Q: The target is a UPF0033 domain-containing protein from a Myxococcales bacterium.

Target sequence: MDLRGEICPLTFVQIKLWLEEAPIGSTLEVLLDHEPATRQIPRSLSLFGQRFDGIEEIETGLWRLELTKVTPDPTELVP

Starting minibinder sequence: SSSSSLFSERFLKIVENYINQIKNPEVKRIVKEFVEEVKRDPGQKDEIAMKYAKKLQEMAKNGQMSEEDSDIVAIIFALILSAR

Folding the sequences together gives this model.
């Protein structure tokens, strides 16, 4: 998922939309070029109940973040 | 009546405390509108969040949001989106 040029909270919204469609156990790689997102996204993942797998600065000002869906979306819970 | 941690009194107090820390009054007003719209129509939460996130991104790009206010806004969106 390429989120270069985007600023939180829009980055969170796009990750949340992916989480709603992804099967449990799915992993996602996210590309980020906005430095505050490197702190804001891991915090948001904790609030979402999802696993933050790590973040790496792969070039100056470019980060790769990995996450795994480990909990169902509350709207997926059966009626 | 409503069955959601999103609308619990404790949860809403936490969210309001973060909103009160926003310094820019226009940003604060927009975030308040976001929360109220989600409360009125929780089934549209994702669409409402997209709408307000785009508006706030434009404000940030126009120099209308400090980094401190941006961090508070990020926390509020994460709380609202993480709530059931």
């Amino acid at each position: 998922m390429d989120l270069r040029g985007e600023i939180c909270p829009l980055t969170f919204v796009q990750i949340k939309l992916w989480l709603e469609e992804a099967p449990i156990g799915s992993t996602l790689e996210v590309l980020l070029d906005h430095e505050p997102a490197t702190r804001q996204i891991p915090r948001s993942l904790s609030l979402f109940g999802q696993r933050f797998d790590g973040i790496e600065e792969i070039e100056t000002g470019l980060w790769r973040l990995e996450l795994t869906k480990v909990t169902p979306d509350p709207t997926e819970l059966v009626p | 009546s409503s069955s959601s941690s999103l609308f619990s009194e404790r949860f809403l107090k936490i969210v309001e405390n973060y909103i009160n820390q926003i310094k820019n009054p226009e940003v604060k007003r927009i975030v308040k509108e976001f929360v109220e719209e989600v409360k009125r129509d929780p089934g549209q939460k994702d669409e409402i969040a997209m709408k307000y996130a785009k508006k706030l991104q434009e404000m940030a790009k126009n120099g209308q949001m400090s980094e401190e206010d941006s961090d508070i806004v990020a926390i509020i969106f994460a709380l609202i989106l993480s709530a059931r």

A: All structures and binding outcomes here are computed predictions, and none has been measured.

Q: Binder Leu79, in helix 4, has no stable contact with the target. Rate p.Leu79Val as positive, negative or null for affinity.

A: Positive, the model predicts, and this mutant becomes the current lead. Val79 makes no stable contact either, and binder Leu81 loses touch with target Val13, so the contacts do not explain the gain.

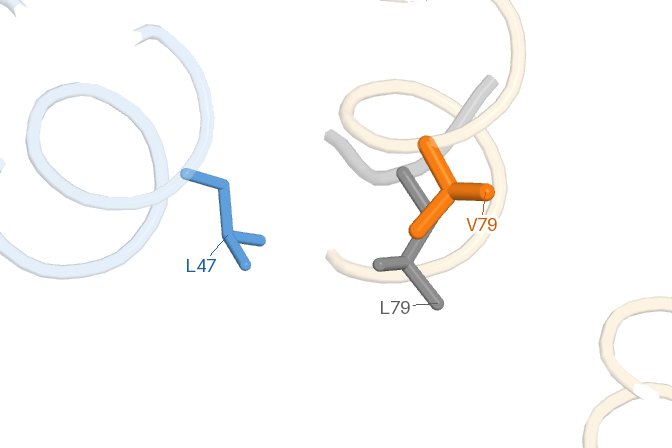
The p.Leu79Val change with target Leu47; in close-ups the old side chain is gray, the new one orange and target residues blue. Each close-up shows one of several predicted models, with close polar atoms joined by dashes; the text counts only contacts that most of the models share.

Q: Next door, binder Ala78 rests against target Ser44. Does binding survive p.Ala78Asp intact?

A: No, predicted binding weakens sharply. Asp78 hydrogen-bonds to Ser44 and reaches target Phe48, but burying a charge in these largely nonpolar surroundings probably costs more than the bond repays.

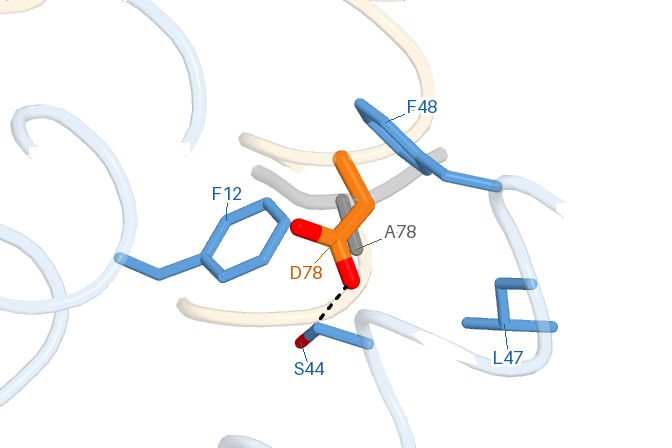
The p.Ala78Asp change with target Phe12, Ser44, Leu47 and Phe48.

Q: Binder Asp46, in helix 3, touches target Leu17 and sits near the like charge of Glu20. True or false: p.Asp46Tyr strengthens binding.

A: False; predicted binding gets much weaker. Tyr46 lies against target Lys16, Leu17 and Glu20, hydrogen-bonding to both charged residues. Further along, binder Lys61 loses its hydrogen bond to the backbone of target Gly5, so the ring may disturb how the helix sits.

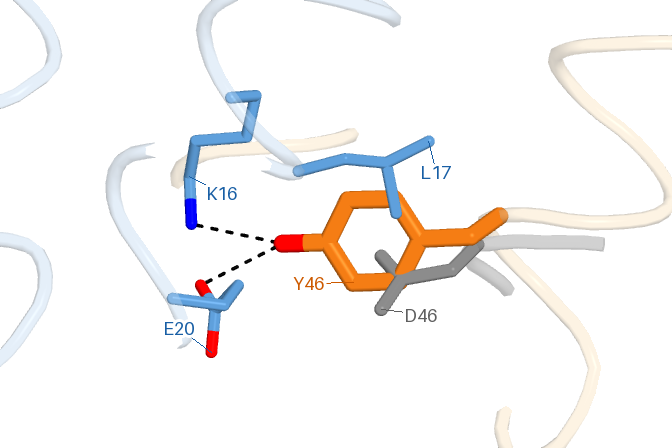
The p.Asp46Tyr change with target Lys16, Leu17 and Glu20.

Q: Binder Leu81, in helix 4, contacts target Lys16 and Phe48. Is p.Leu81Trp positive, negative or null?

A: Negative, according to the prediction. Trp81 keeps both partners and adds target Phe12 and Val13. The site may suit leucine's shape better than a broad, rigid ring.

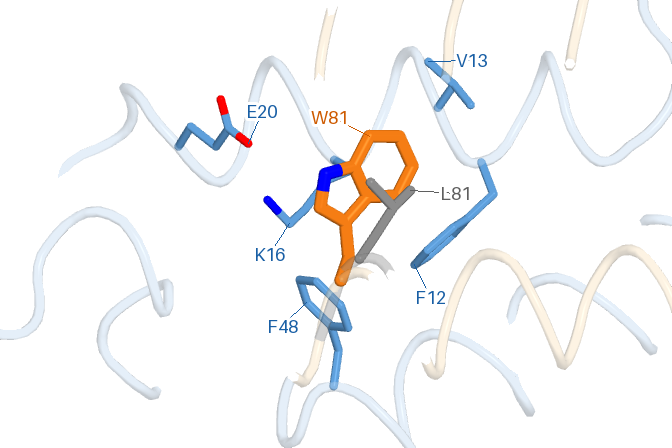
The p.Leu81Trp change with target Phe12, Val13, Lys16, Glu20 and Phe48.

Q: Binder Ser70, also in helix 4, only grazes target Cys8 and Gln40. Does binding hold up under p.Ser70Phe?

A: No, it is expected to weaken greatly. Phe70 presses against target Cys8, Pro9 and Gln40, and the binder shifts, parting its Ile75 from target Arg43 and its Ala78 from Ser44. There seems to be too little room for the ring.

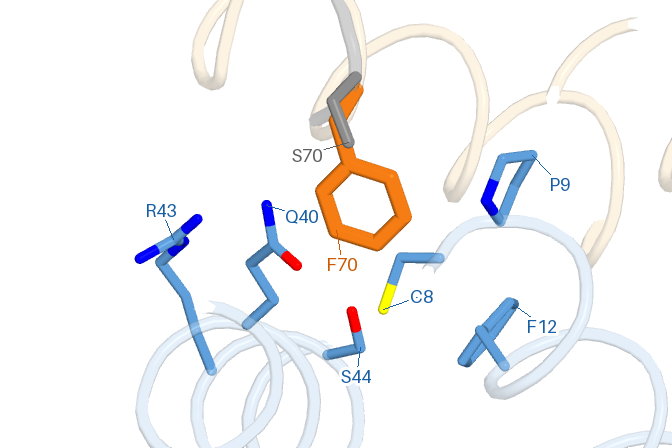
The p.Ser70Phe change, with the old binder overlaid on the new pose, near target Cys8, Pro9, Phe12, Gln40, Arg43 and Ser44.

Q: Back to binder Asp46, beside target Leu17 and Glu20. True or false: p.Asp46Phe strengthens binding.

A: False; modelled binding falls steeply. Phe46 covers target Lys16, Leu17 and Glu20, while binder Phe77 loses target Val13. With or without a hydroxyl, a ring appears to suit this charged patch less well than a small acid.

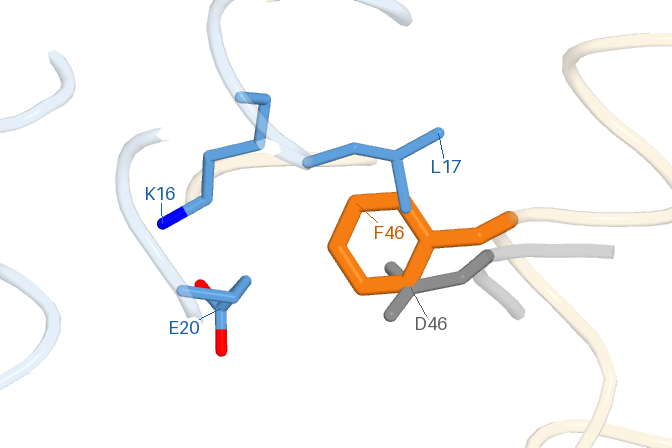
The p.Asp46Phe change with target Lys16, Leu17 and Glu20.

Q: Binder Ala78 still has only target Ser44 for a partner. How does p.Ala78Val rate for affinity?

A: Positive in the prediction, and this mutant becomes the current lead, keeping Val79. Val78 contacts target Phe12, Ser44, Leu47 and Phe48, and binder Asp71 gains a hydrogen bond to target Gln40. Valine probably fills a hydrophobic hollow that alanine left partly empty, without aspartate's charge.

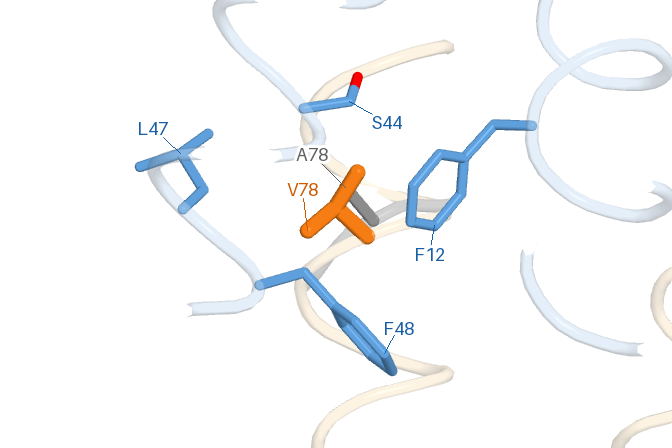
The p.Ala78Val change with target Phe12, Ser44, Leu47 and Phe48.

Q: A helical turn further on, binder Ser82 touches target Phe48. Does binding survive p.Ser82Ala?

A: Yes, essentially intact in the model, and the current lead keeps its serine. Ala82 meets the same ring, which suggests that the hydroxyl contributes little.

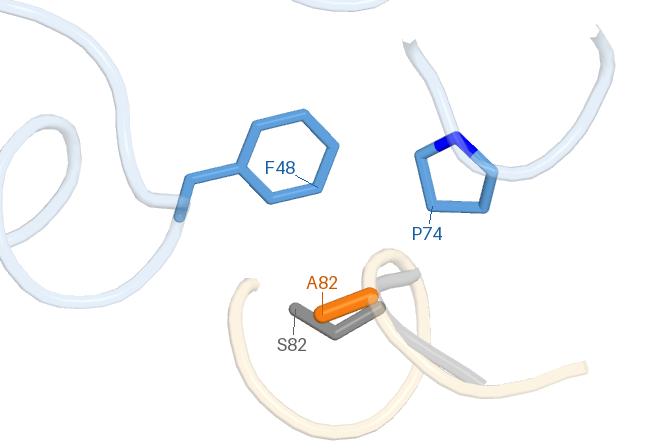
The p.Ser82Ala change with target Phe48 and Pro74.

Q: Binder Gln57, in helix 3, touches target Glu6 and hydrogen-bonds to the backbone of Ile7. True or false: p.Gln57Tyr strengthens binding.

A: False; the predicted outcome is far worse. The mutant cannot be placed reliably on the target, so its contacts are unknown. Tyrosine may be unable to replace the slender amide that holds this loop's backbone.

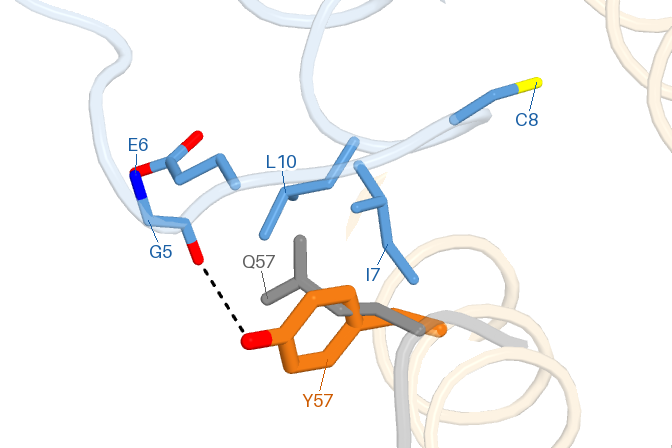
The p.Gln57Tyr change with target Gly5, Glu6, Ile7, Cys8 and Leu10.

Q: Binder Ala49, in helix 3, just brushes target Val13. Rate p.Ala49Arg.

A: Strongly negative, by the prediction. Arg49 only skims target Val13 and Leu17, and the binder moves. Its Asp46 loses Leu17 and the salt bridge to target Lys16 that it has in the current lead. A long, charged side chain probably cannot settle against these nonpolar residues.

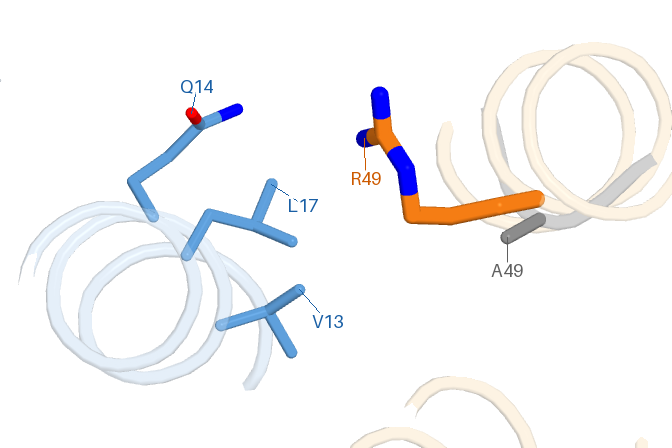
The p.Ala49Arg change, with the old binder overlaid on the new pose, near target Val13, Gln14 and Leu17.

Q: Binder Ala74, in helix 4, makes only glancing contact with target Arg43 and Ser44. Does binding come through p.Ala74His intact?

A: No, computed binding is much weaker. His74 reaches target Cys8, Phe12 and Gln40 and hydrogen-bonds to Ser44. However, hydrogen bonds from binder Ser70 to target Gln40 and from binder Asp71 to target Arg43 disappear, as does the Asp46 salt bridge. The ring likely crowds a close-fitting surface.

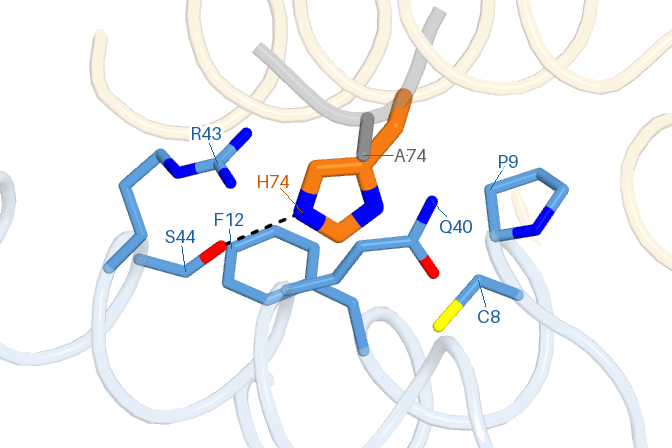
The p.Ala74His change with target Cys8, Pro9, Phe12, Gln40, Arg43 and Ser44.

Q: Binder Ala53, in helix 3, nestles against target Pro9 and Leu10. True or false: p.Ala53Leu strengthens binding.

A: False; it is predicted to do far worse. No trustworthy binding arrangement emerges, so the reason is uncertain, but a space that fits a methyl group may be too tight for leucine.

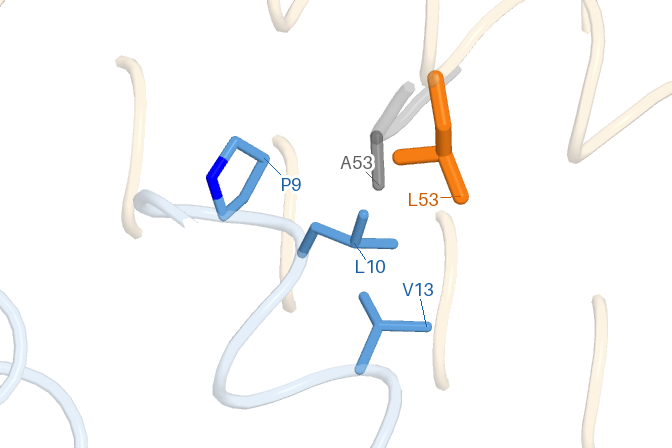
The p.Ala53Leu change with target Pro9, Leu10 and Val13.

Q: Binder Met50, in the same helix, lies across target Leu10 and Val13. Positive, negative or null for p.Met50Leu?

A: Null, most likely: predicted affinity hardly moves, and Met50 stays. Leu50 keeps Val13 and trades Leu10 for Leu17, apparently exchanging one hydrophobic contact for a comparable one.

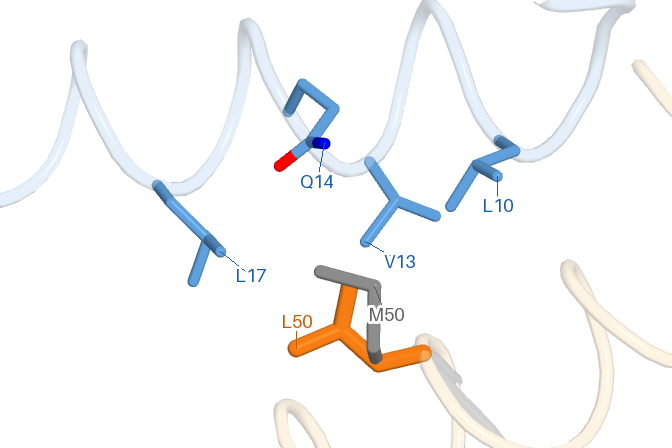
The p.Met50Leu change with target Leu10, Val13, Gln14 and Leu17.

Q: With Val78 in place, binder Asp46 forms a salt bridge with target Lys16, besides touching Leu17 and lying near Glu20. Does binding survive p.Asp46Tyr in this setting?

A: No, the model again has it weakening sharply. Tyr46 contacts the same residues and hydrogen-bonds to Lys16 and Glu20, but the salt bridge is gone and binder Met50 loses target Val13. Both bulk and the missing charge may matter, outweighing any relief from repulsion with Glu20.

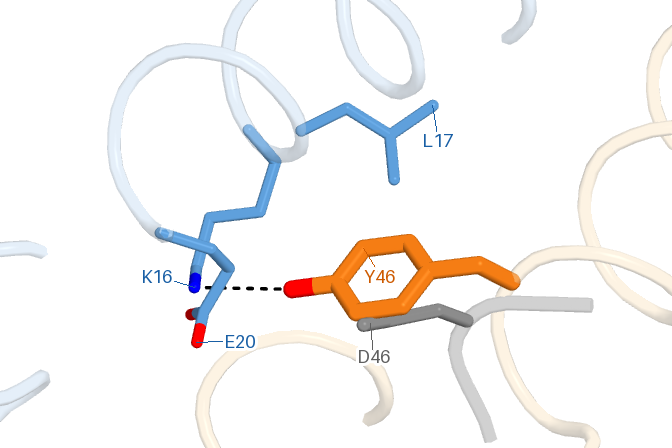
The p.Asp46Tyr change in the Val78 binder, with target Lys16, Leu17 and Glu20.

Q: Binder Glu67, in helix 4, touches target Pro36 and forms a salt bridge with Arg39. True or false: p.Glu67Tyr strengthens binding.

A: False; predicted binding is essentially unchanged, and Glu67 stays. Tyr67 keeps the Pro36 contact without the salt bridge. That charge pair may be worth little, as is common for those exposed to water.

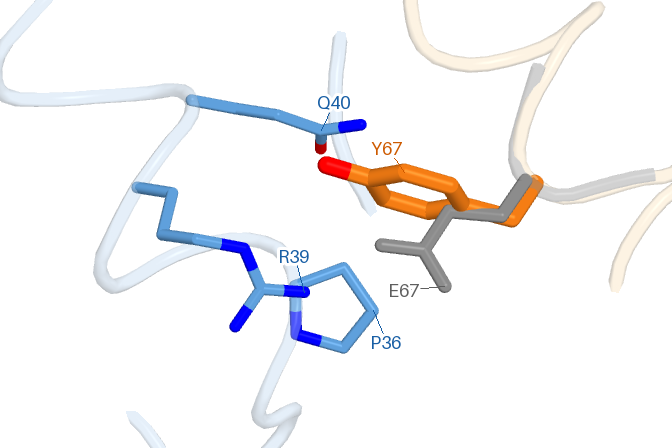
The p.Glu67Tyr change with target Pro36, Arg39 and Gln40.

Q: Binder Val78 sits among target Phe12, Ser44, Leu47 and Phe48. Rate p.Val78Ile for affinity.

A: Negative, and by a wide predicted margin. Ile78 keeps the other partners but loses Phe12, while binder Asp46 loses its salt bridge and Asp71 its hydrogen bond to target Arg43. A single extra carbon seems to overfill the hollow.

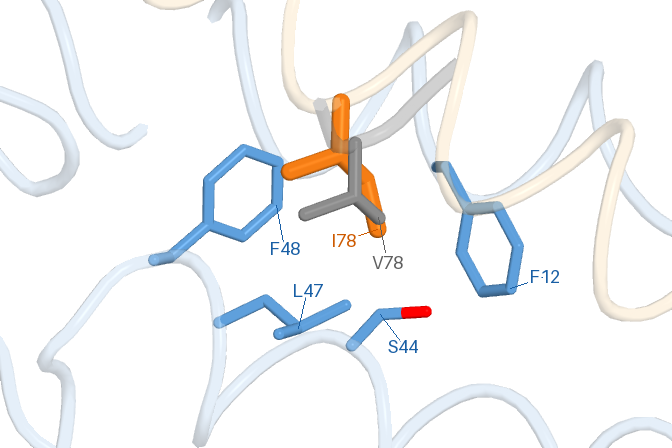
The p.Val78Ile change with target Phe12, Ser44, Leu47 and Phe48.

Q: Binder Val73, in helix 4, leans on target Pro9. Does binding survive p.Val73Ala intact?

A: No, it weakens in the prediction. Ala73 has no lasting contact with the target, and binder Phe77 loses target Val13. Alanine is probably too short to cover the proline.

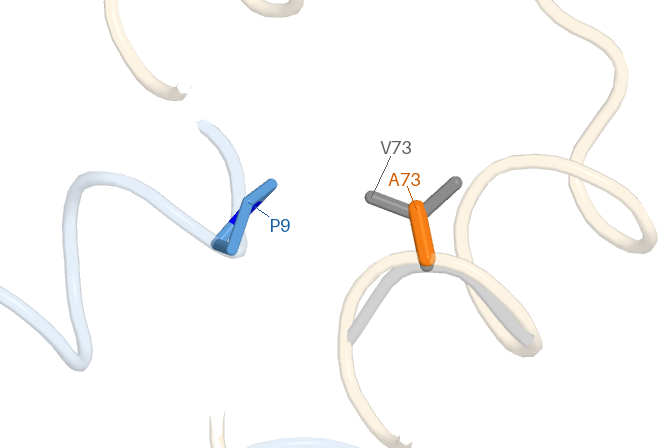
The p.Val73Ala change with target Pro9.

Q: Back to binder Ser82, against target Phe48. True or false: p.Ser82Phe strengthens binding.

A: False; expected binding drops a long way. Phe82 reaches target Phe12, Lys16, Phe48 and Pro74, but binder Phe77 loses target Val13. Since alanine is tolerated here, bulk is a likelier cause than loss of the hydroxyl.

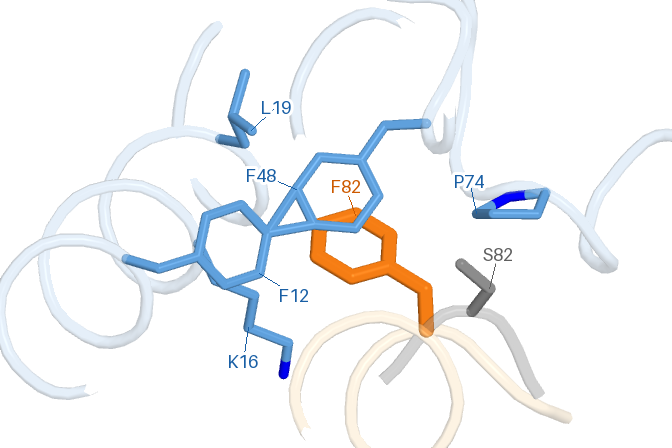
The p.Ser82Phe change with target Phe12, Lys16, Leu19, Phe48 and Pro74.

Q: In the current lead, binder Leu81 contacts target Phe12 and Lys16. How does p.Leu81Ile rate?

A: Strongly negative, the model predicts. Ile81 keeps both, adds target Val13 and makes a backbone hydrogen bond with Lys16, yet binder Phe77 loses Val13 and binder Leu56 loses target Pro9. Isoleucine branches closer to the backbone, which may unsettle neighbouring contacts; as with tryptophan, hydrophobicity alone appears insufficient.

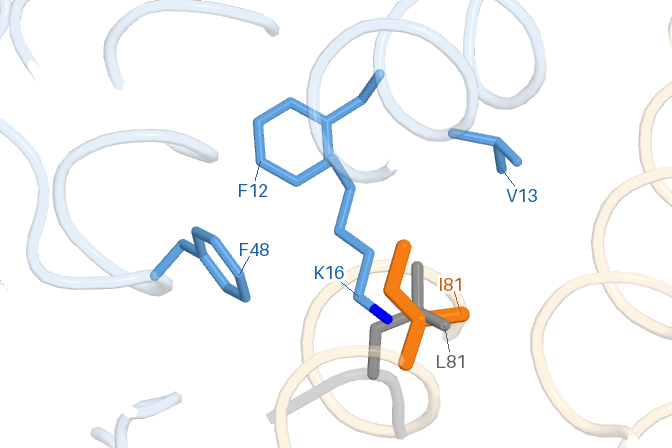
The p.Leu81Ile change with target Phe12, Val13, Lys16 and Phe48.

Q: Which design is best overall?

A: The one carrying p.Leu79Val and p.Ala78Val. It is predicted to bind far better than the starting design, with a confidently modelled interface.

Final sequence: SSSSSLFSERFLKIVENYINQIKNPEVKRIVKEFVEEVKRDPGQKDEIAMKYAKKLQEMAKNGQMSEEDSDIVAIIFVVILSAR

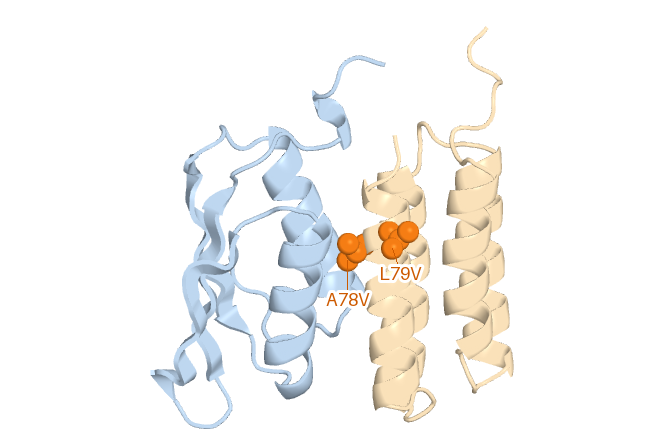
The final complex, with the target pale blue, the binder pale orange and the side chains that differ from the start as orange spheres.

Q: What does this target want from a binder?

A: The predictions favor closely fitted hydrophobic side chains on helices 3 and 4. Valine at binder position 78 suits the hollow formed by target Phe12, Ser44, Leu47 and Phe48, where aspartate and isoleucine fare badly. Leucine is preferred at 81, and methionine or leucine at 50. Binder Ala53, Val73 and Phe77 surround target Pro9, and shortening Val73 is unfavorable. Valine is also favored at 79, for reasons the contacts do not reveal.

Among the binder's polar residues, the predictions favor keeping Gln57 against the backbone of target Ile7 and Asp46 beside target Lys16. Binder Asp71 engages target Gln40 and Arg43, though no mutant tests it, while position 67 tolerates losing its salt bridge.

They disfavor aromatic rings at 46 and bulky replacements at 49, 53, 70, 74 and 82, where alanine or serine serves. Larger side chains often touch more of this target, yet displace existing contacts and lower the predicted affinity.